# Substitutions in a minibinder against ribosomal-protein-alanine acetyltransferase

The target was ribosomal-protein-alanine acetyltransferase from Methanotrichaceae.

Target sequence: MKEMEVGGKIKGGVKIRRFEPPDYSEAVALDAEAGGGHDPYLLTYFYENYPTSFLVAEEGGRIVGMVLGFRQSPLEGRVFWIAVRSGYRGRGVGRRLLMELLEIFRRLGVVDVILEVRATNKRAQGLYVDLGFEIFTTAKNYYPDGEGAIIMRRSL

Starting binder sequence: SKELLLKALRKFFKEKEKLLNEEDKKELKKASKKYLKVVENADEIAAFFNLKPKIELEVVLGKLERRSGFNFVSKFKEVIEEVKKQ

Computed backbone of the complex, before any changes:
């Protein structure tokens, strides 16, 4: 069986696509599992305002990951949140979600993408470095528990 | 500057609170206080690029806008953009 798929991004059984309203309950559960703790209206807000950059990873009819992105301005993209279901981490789901989001941003004319990550989250930082992000600056006491943020940037 | 941003944000939140019922006013006060604290603690660059806290506030503003019918989200974004121009 060919690894290269005609007509889509179907490899290893995981498909990346835009969020759709039937995904809502599963996406809320995924956010909670991944430690996001966001207001459930967050997903509605992103779907209504930024539908082209709100992506899910689906396998077997189940949502196994998601990424919430938006454009702050026509040229500036942001990665707000990324979550991968427990048991699917280390399989490249997060990488695929981010790569697809960055490609969507590029097609929309975005030239700079920025995100923030906890200073202690070395795994996520490593992923972002592998995807071409570099440390741009830091912010002290950025998170509610007093932890600092590393702000990373990539040119497209 | 960050001081100008904080001043503009406080004025914005105070004005919008007047448009809300008591329950929604409490919700806005809680969310805006949290956001202002993050801006106060951030450095000059980070204060204008606070992705997560800014979006979290916009989510609350969007909820309040839906319930009240008043324009909150786009006006909030305008406040920040006007300060950036200075």

Nothing was measured in the laboratory; all structures and effects on binding were computed.

## Lysine 52 to leucine, isoleucine 55 to tyrosine, arginine 66 to leucine

All three substitutions lay in binder helix 4. Lys52 rested on target Phe80, Trp81 and Glu116, and Ile55 on target Phe46, Phe70 and Phe80. Arg66 hydrogen-bonded to target Tyr41 and formed a salt bridge with target Glu48.

Predicted binding after these substitutions was worse than that of the running best, the starting design. Leu52 lost target Trp81, Tyr55 traded target Phe46 for a hydrogen bond to target Gln72, and Leu66 only grazed target Tyr41. Binder Glu58 also lost its hydrogen bond to target Tyr45. Any of these losses could have contributed.

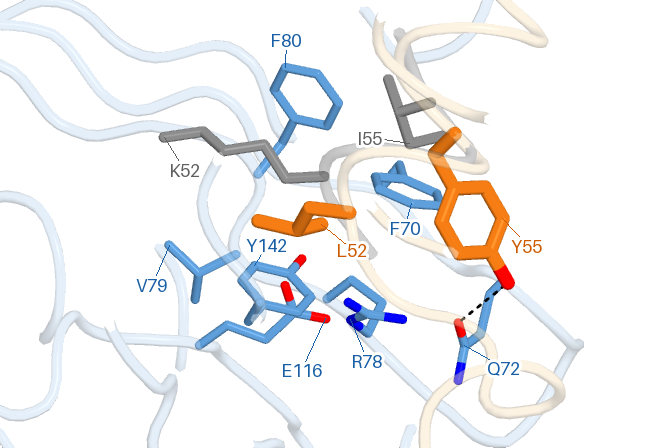
Lysine 52 to leucine and isoleucine 55 to tyrosine, with old side chains gray, new ones orange, and target residues, including Phe70, Gln72 and Phe80, blue. Throughout, dashed lines are the polar contacts of just the one model drawn; the text goes by what most predictions agree on, which may be fewer bonds.

## Isoleucine 55 to tryptophan

This mutant changed only binder Ile55, which sat among three target phenylalanines.

With tryptophan there, the binder was predicted to grip the target less well. Trp55 kept target Phe70 and Phe80 but lost Phe46, as tyrosine had. A compact, branched side chain probably fitted this aromatic patch better than a large ring.

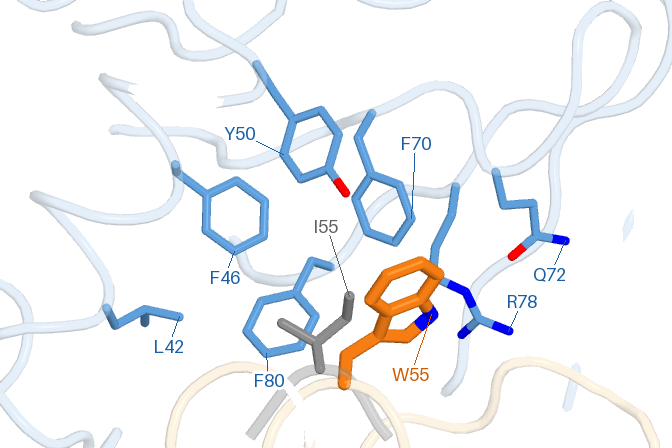
Isoleucine 55 to tryptophan, with target Phe46, Phe70 and Phe80.

## Aspartate 43 to leucine, leucine 51 to lysine, lysine 52 to leucine

Binder loop residue Asp43 brushed target Thr137 and Thr138. In helix 4, Leu51 leaned on target Glu116, and Lys52 made backbone hydrogen bonds to target Glu116 and Tyr142.

The mutant's computed affinity decreased sharply. No reliable bound arrangement emerged, so contacts could not explain the loss.

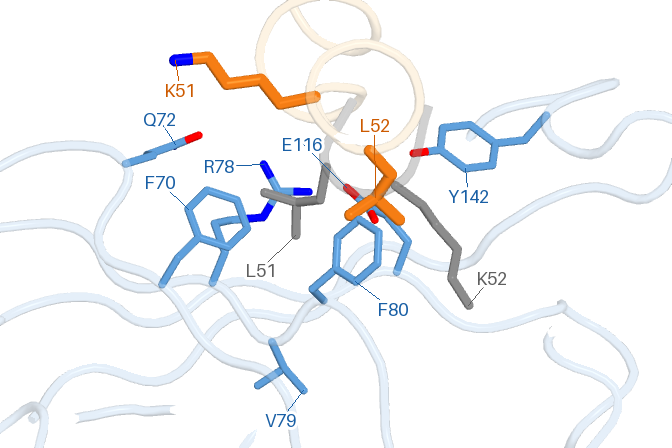
Leucine 51 to lysine and lysine 52 to leucine, with target Phe80, Glu116 and Tyr142.

## Aspartate 43 to glutamate

This substitution lengthened binder Asp43, which scarcely reached target Thr137 and Thr138, while preserving its charge.

With glutamate swapped in, the modelled design bound much like the running best. Glu43 hydrogen-bonded to both threonines, perhaps merely replacing bonds to water. The starting design was retained.

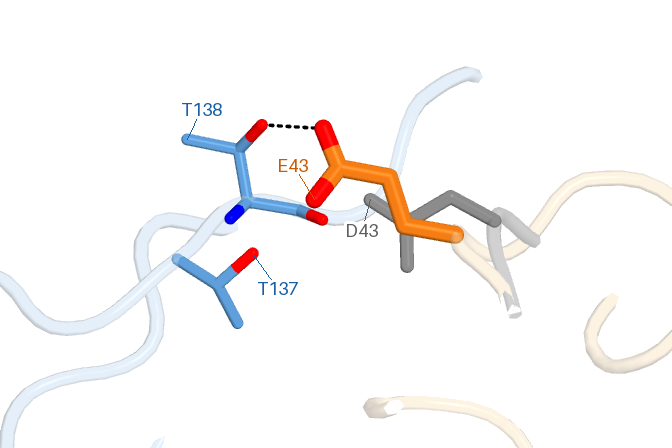
Aspartate 43 to glutamate, with target Thr137 and Thr138.

## Proline 53 to lysine, lysine 63 to tryptophan

In binder helix 4, Pro53 lay against target Tyr142, while Lys63 touched target Tyr41 and formed a salt bridge with target Asp39.

Predicted binding after the pair fell below that of the running best. Lys53 only skimmed target Tyr143 and Pro144, and Trp63 kept target Tyr41 but could not supply the salt bridge. That missing charge pair was a plausible cause, although binder Lys52 also lost its backbone bond to target Glu116.

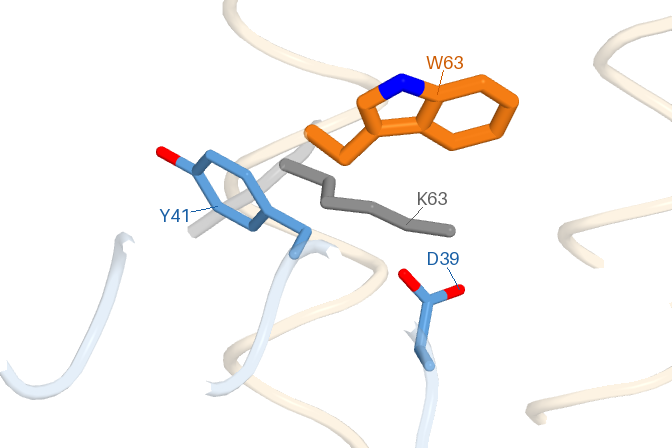
Lysine 63 to tryptophan, with target Asp39 and Tyr41.

## Asparagine 50 to leucine, leucine 51 to isoleucine, glutamate 56 to glutamine

Binder loop residue Asn50 had no persistent target partner. In helix 4, Leu51 touched target Glu116, and Glu56 touched target Phe80.

With these substitutions, the binder was expected to grip about as well as before. Leu50 met target Tyr142, and Ile51 settled against a broad target surface including Phe70, Arg78 and Phe80, while Gln56 left that Phe80 and grazed target His38. Gains and losses may have cancelled, and the set was not kept.

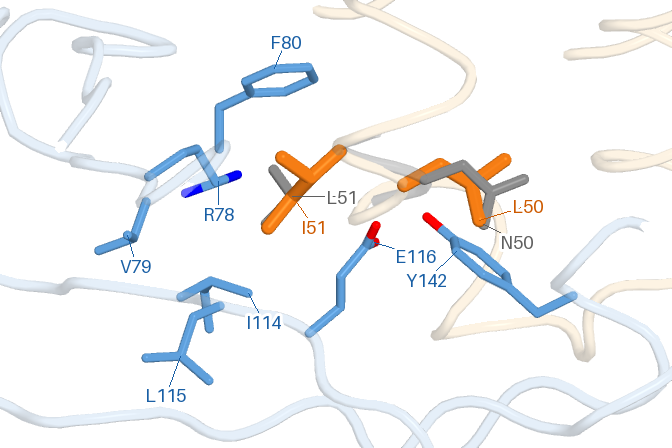
Asparagine 50 to leucine and leucine 51 to isoleucine, with target Arg78, Phe80, Glu116 and Tyr142.

## Leucine 51 to tyrosine, proline 53 to alanine, valine 59 to alanine

Along binder helix 4, Leu51 contacted target Glu116, Pro53 contacted target Tyr142, and Val59 contacted target Tyr41, Leu42 and Tyr45.

This mutant's predicted affinity increased, and it became the running best. Tyr51 lay against target Gln72 and Arg78, hydrogen-bonding to the former. Ala53 had no lasting contact, and Ala59 kept target Leu42 and Tyr45. Tyrosine's ring and hydroxyl may have suited that polar surface, and alanine generally favors helices, but no substitution was tested alone.

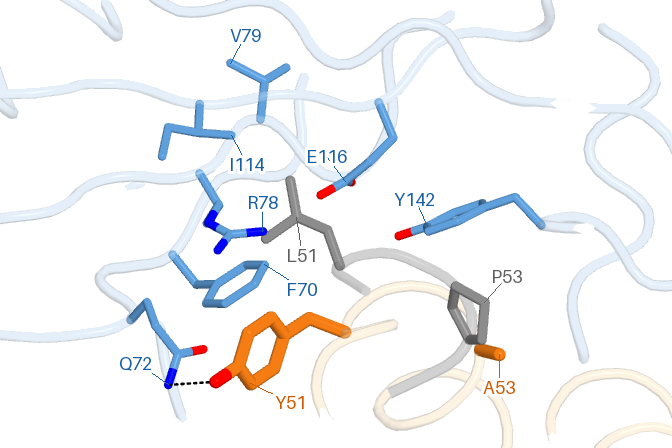
Leucine 51 to tyrosine and proline 53 to alanine, with target Gln72, Arg78 and Tyr142.

## Asparagine 50 to leucine

In the new running best, binder Asn50 rested on target Tyr142 and hydrogen-bonded to both its backbone and its side chain.

Swapping in leucine gave a weaker predicted binder. Leu50 preserved the packing but lost the hydrogen bonds, which likely explained the decline. The same substitution had been part of a neutral mutant when Asn50 had no such bonds to lose.

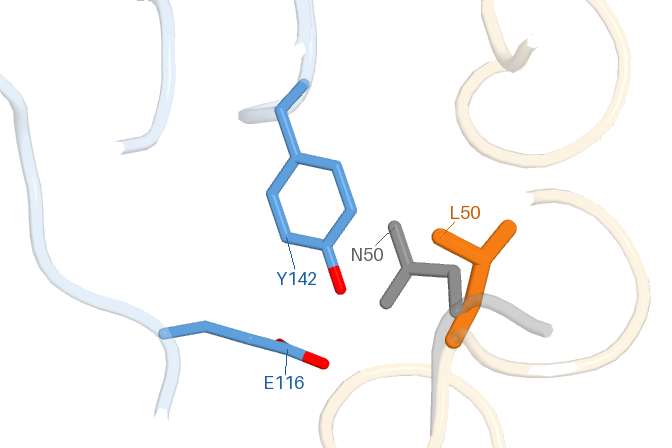
Asparagine 50 to leucine, with target Glu116 and Tyr142.

## Glutamate 56 to glutamine, glycine 62 to alanine

In binder helix 4, Glu56 now touched target His38 and Phe80, hydrogen-bonding to the histidine. Gly62 hardly reached target Tyr41.

Computed binding after these substitutions was better than that of the running best, and both were carried forward. Gln56 reproduced the glutamate's contacts, while Ala62 nestled against target Tyr41 and Tyr45. The added methyl group may have filled a gap and steadied the helix, though removing the charge at position 56 could also have helped.

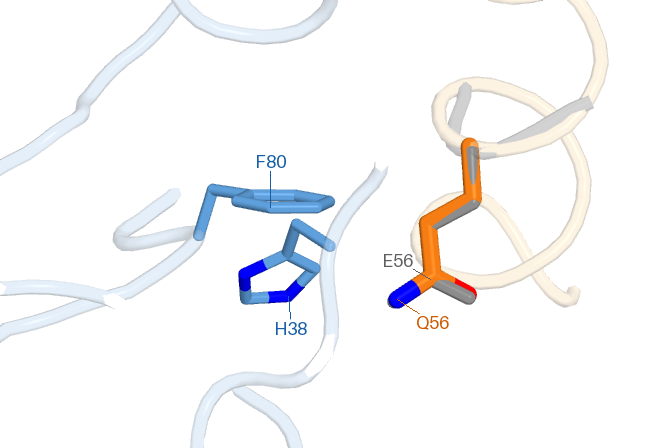
Glutamate 56 to glutamine, with target His38 and Phe80.

## Phenylalanine 49 to aspartate

Phe49, in binder helix 3, made only glancing contact with target Tyr142.

With aspartate there, the binder was predicted to grip the target better, and this mutant became the running best. Asp49 had no stable target contact, but binder Lys52 gained packing against target Tyr142, and binder Glu27 no longer sat near the like-charged target Asp39. The benefit was probably indirect, through a shift in how the binder sat.

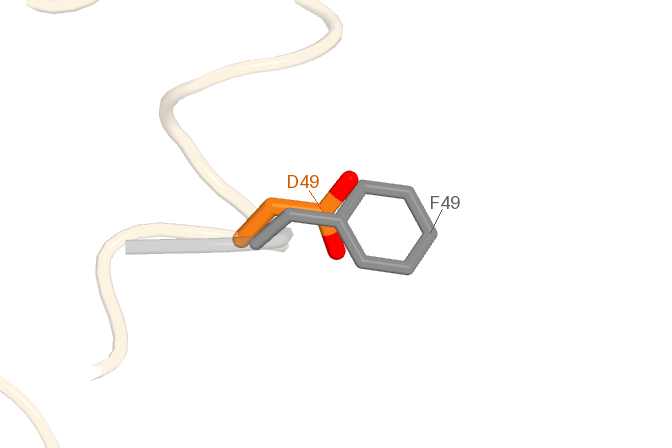
Phenylalanine 49 to aspartate, with no target residue near enough to be drawn.

## Alanine 31 to lysine, valine 38 to threonine, lysine 52 to proline

In binder helix 2, Ala31 had no regular partner and Val38 touched target Pro144. Binder Lys52 lay against target Phe80 and Tyr142 and hydrogen-bonded to the phenylalanine's backbone.

The mutant's modelled affinity decreased. Lys31 gained a salt bridge with target Asp39, but Thr38 made only faint contacts, and Pro52 lost target Phe80, resting on target Glu116 and Tyr142. Binder Gln56 also lost its bond to target His38. These losses apparently outweighed the new charge pair.

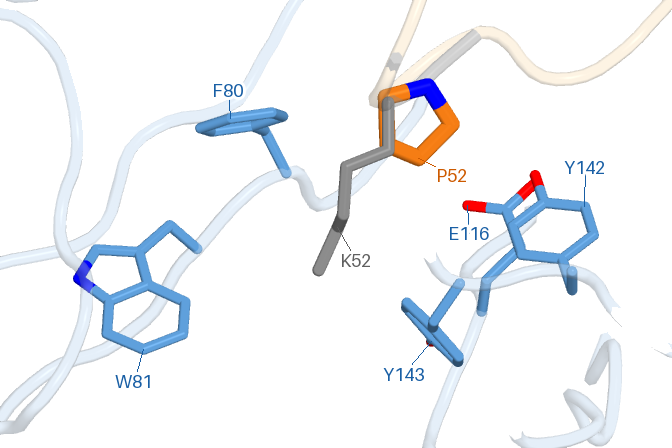
Lysine 52 to proline, with target Phe80, Glu116 and Tyr142.

## Tyrosine 51 to isoleucine

Binder Tyr51, at the start of helix 4, lay against target Gln72 and Arg78.

With isoleucine swapped in, the design was predicted to bind like the running best. Ile51 kept target Arg78 and exchanged target Gln72 for Phe70, suggesting that either packing arrangement served. Tyrosine stayed.

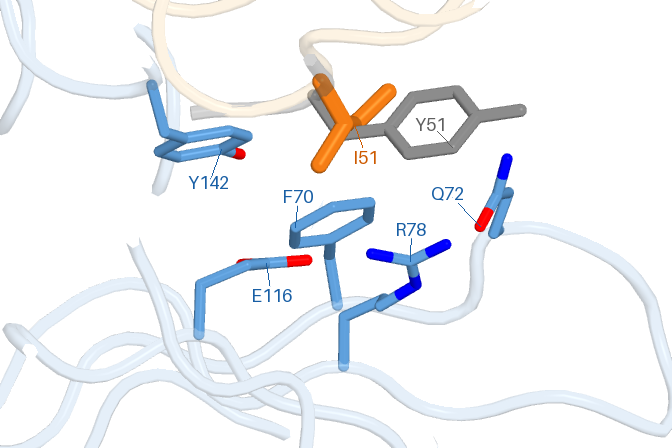
Tyrosine 51 to isoleucine, with target Phe70, Gln72 and Arg78.

## Aspartate 43 to glutamate, revisited

By this stage, binder Asp43 made no consistent contact with the target.

The glutamate mutant's computed affinity was maintained, and the running best was unchanged. Glu43 merely brushed target Lys140, consistent with a peripheral role for this loop position.

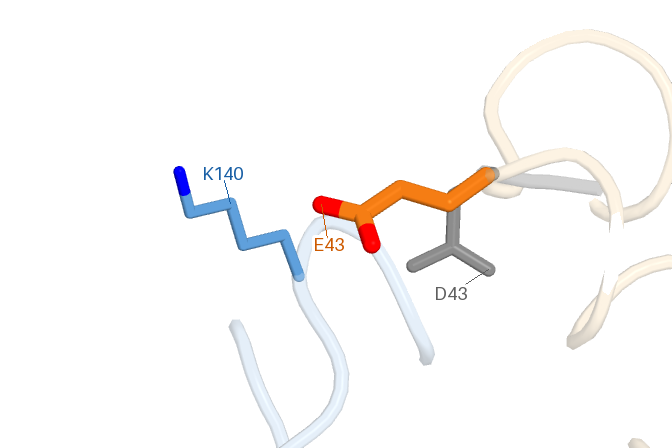
Aspartate 43 to glutamate, with target Lys140.

## Lysine 34 to phenylalanine, valine 60 to alanine

Lys34, in binder helix 2, touched target Pro144, and Val60, in helix 4, touched target Asp39.

Predicted binding after these substitutions was worse than that of the running best. Phe34 still met the proline, but Ala60 lost its contact, and binder Gln56 lost its hydrogen bond to target His38. Loosening along this stretch may have been responsible, although the two substitutions were not separated.

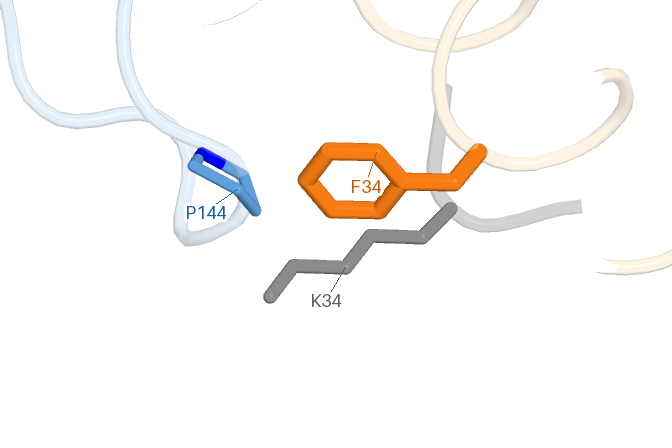
Lysine 34 to phenylalanine, with target Pro144.

## Valine 38 to tyrosine, tyrosine 51 to histidine

Binder Val38 rested on target Pro144, and binder Tyr51 on target Gln72 and Arg78.

With both replaced, the binder was expected to hold the target less firmly. Tyr38 and His51 both moved onto target Tyr142, the histidine hydrogen-bonding to its backbone, while binder Lys52 lost contact with it. Converging on one residue seemed a poor trade for the earlier spread of contacts.

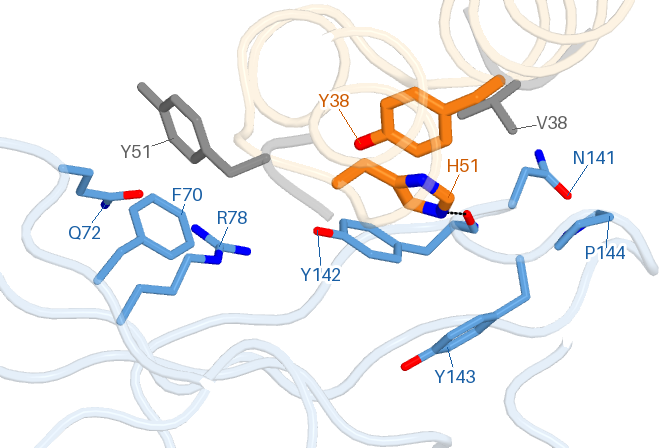
Valine 38 to tyrosine and tyrosine 51 to histidine, with target Gln72, Arg78, Tyr142 and Pro144.

## Aspartate 43 to glutamate, tyrosine 51 to isoleucine, lysine 54 to isoleucine

Binder Asp43, in the loop, and Lys54, in helix 4, lacked lasting target contacts, whereas Tyr51 touched target Gln72 and Arg78.

This mutant's predicted affinity was essentially unchanged, and it was not adopted. Glu43 formed a salt bridge with target Lys140, Ile51 again met target Phe70 and Arg78, and Ile54 found no partner. The salt bridge was perhaps too exposed to water to add much.

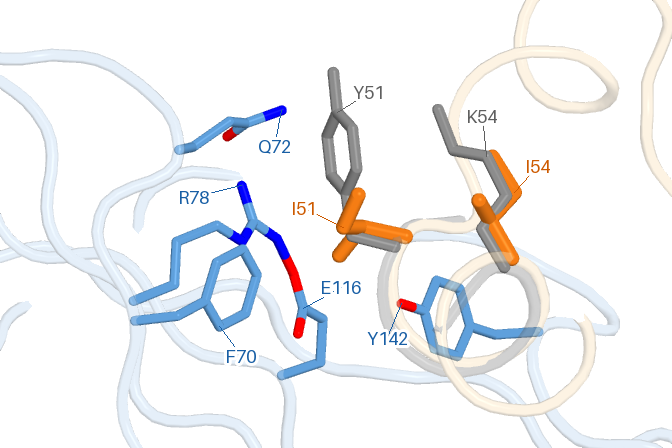
Tyrosine 51 to isoleucine and lysine 54 to isoleucine, with target Phe70, Gln72 and Arg78.

## The final design and what the target favored

The best design overall carried phenylalanine 49 to aspartate, leucine 51 to tyrosine, proline 53 to alanine, glutamate 56 to glutamine, valine 59 to alanine and glycine 62 to alanine. Its predicted binding was far better than that of the starting design, and its interface was modelled with confidence.

Final binder sequence: SKELLLKALRKFFKEKEKLLNEEDKKELKKASKKYLKVVENADEIAAFDNYKAKIQLEAVLAKLERRSGFNFVSKFKEVIEEVKKQ

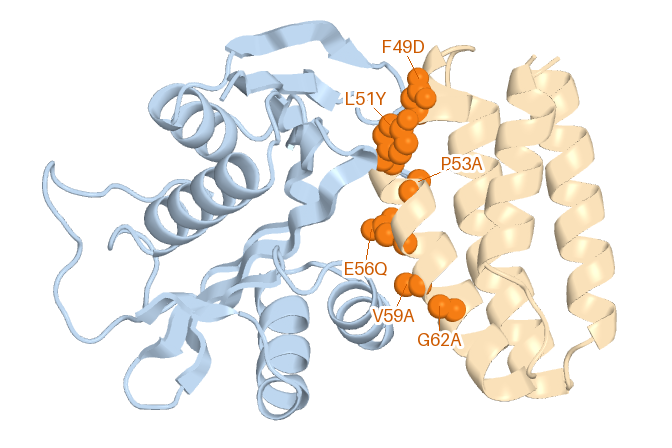
The whole final complex, with the target pale blue, the binder pale orange and side chains that differ from the start as orange spheres.

The predictions favored an interface carried mainly by binder helix 4. At its center, branched, nonpolar Ile55 met target Tyr45, Phe46, Phe70 and Phe80. Small alanines at binder positions 59 and 62 fitted against the target helix bearing Tyr41, Leu42 and Tyr45, although each arrived with other substitutions. Binder position 51 accepted tyrosine or isoleucine beside target Arg78.

Polar side chains surrounded this center in the favored design. Binder Asn50 hydrogen-bonded to target Tyr142, Lys52 to the backbone of target Phe80, Gln56 to target His38, and Glu58 to target Tyr45. The binder's positive Lys63 and Arg66 paired with target Asp39 and Glu48, respectively. At the edges, binder Lys34 and Val38 covered target Pro144, Val60 touched target Asp39, and aspartate was preferred to phenylalanine at binder position 49.

The predictions disfavored tryptophan at binder position 55, and leucine at position 50 once the asparagine's hydrogen bonds had formed. Less certainly, because the evidence came from combined substitutions, they argued against replacing binder Val38, Lys52, Val60, Lys63 or Arg66. Extra polar contacts from binder position 43 brought no predicted gain.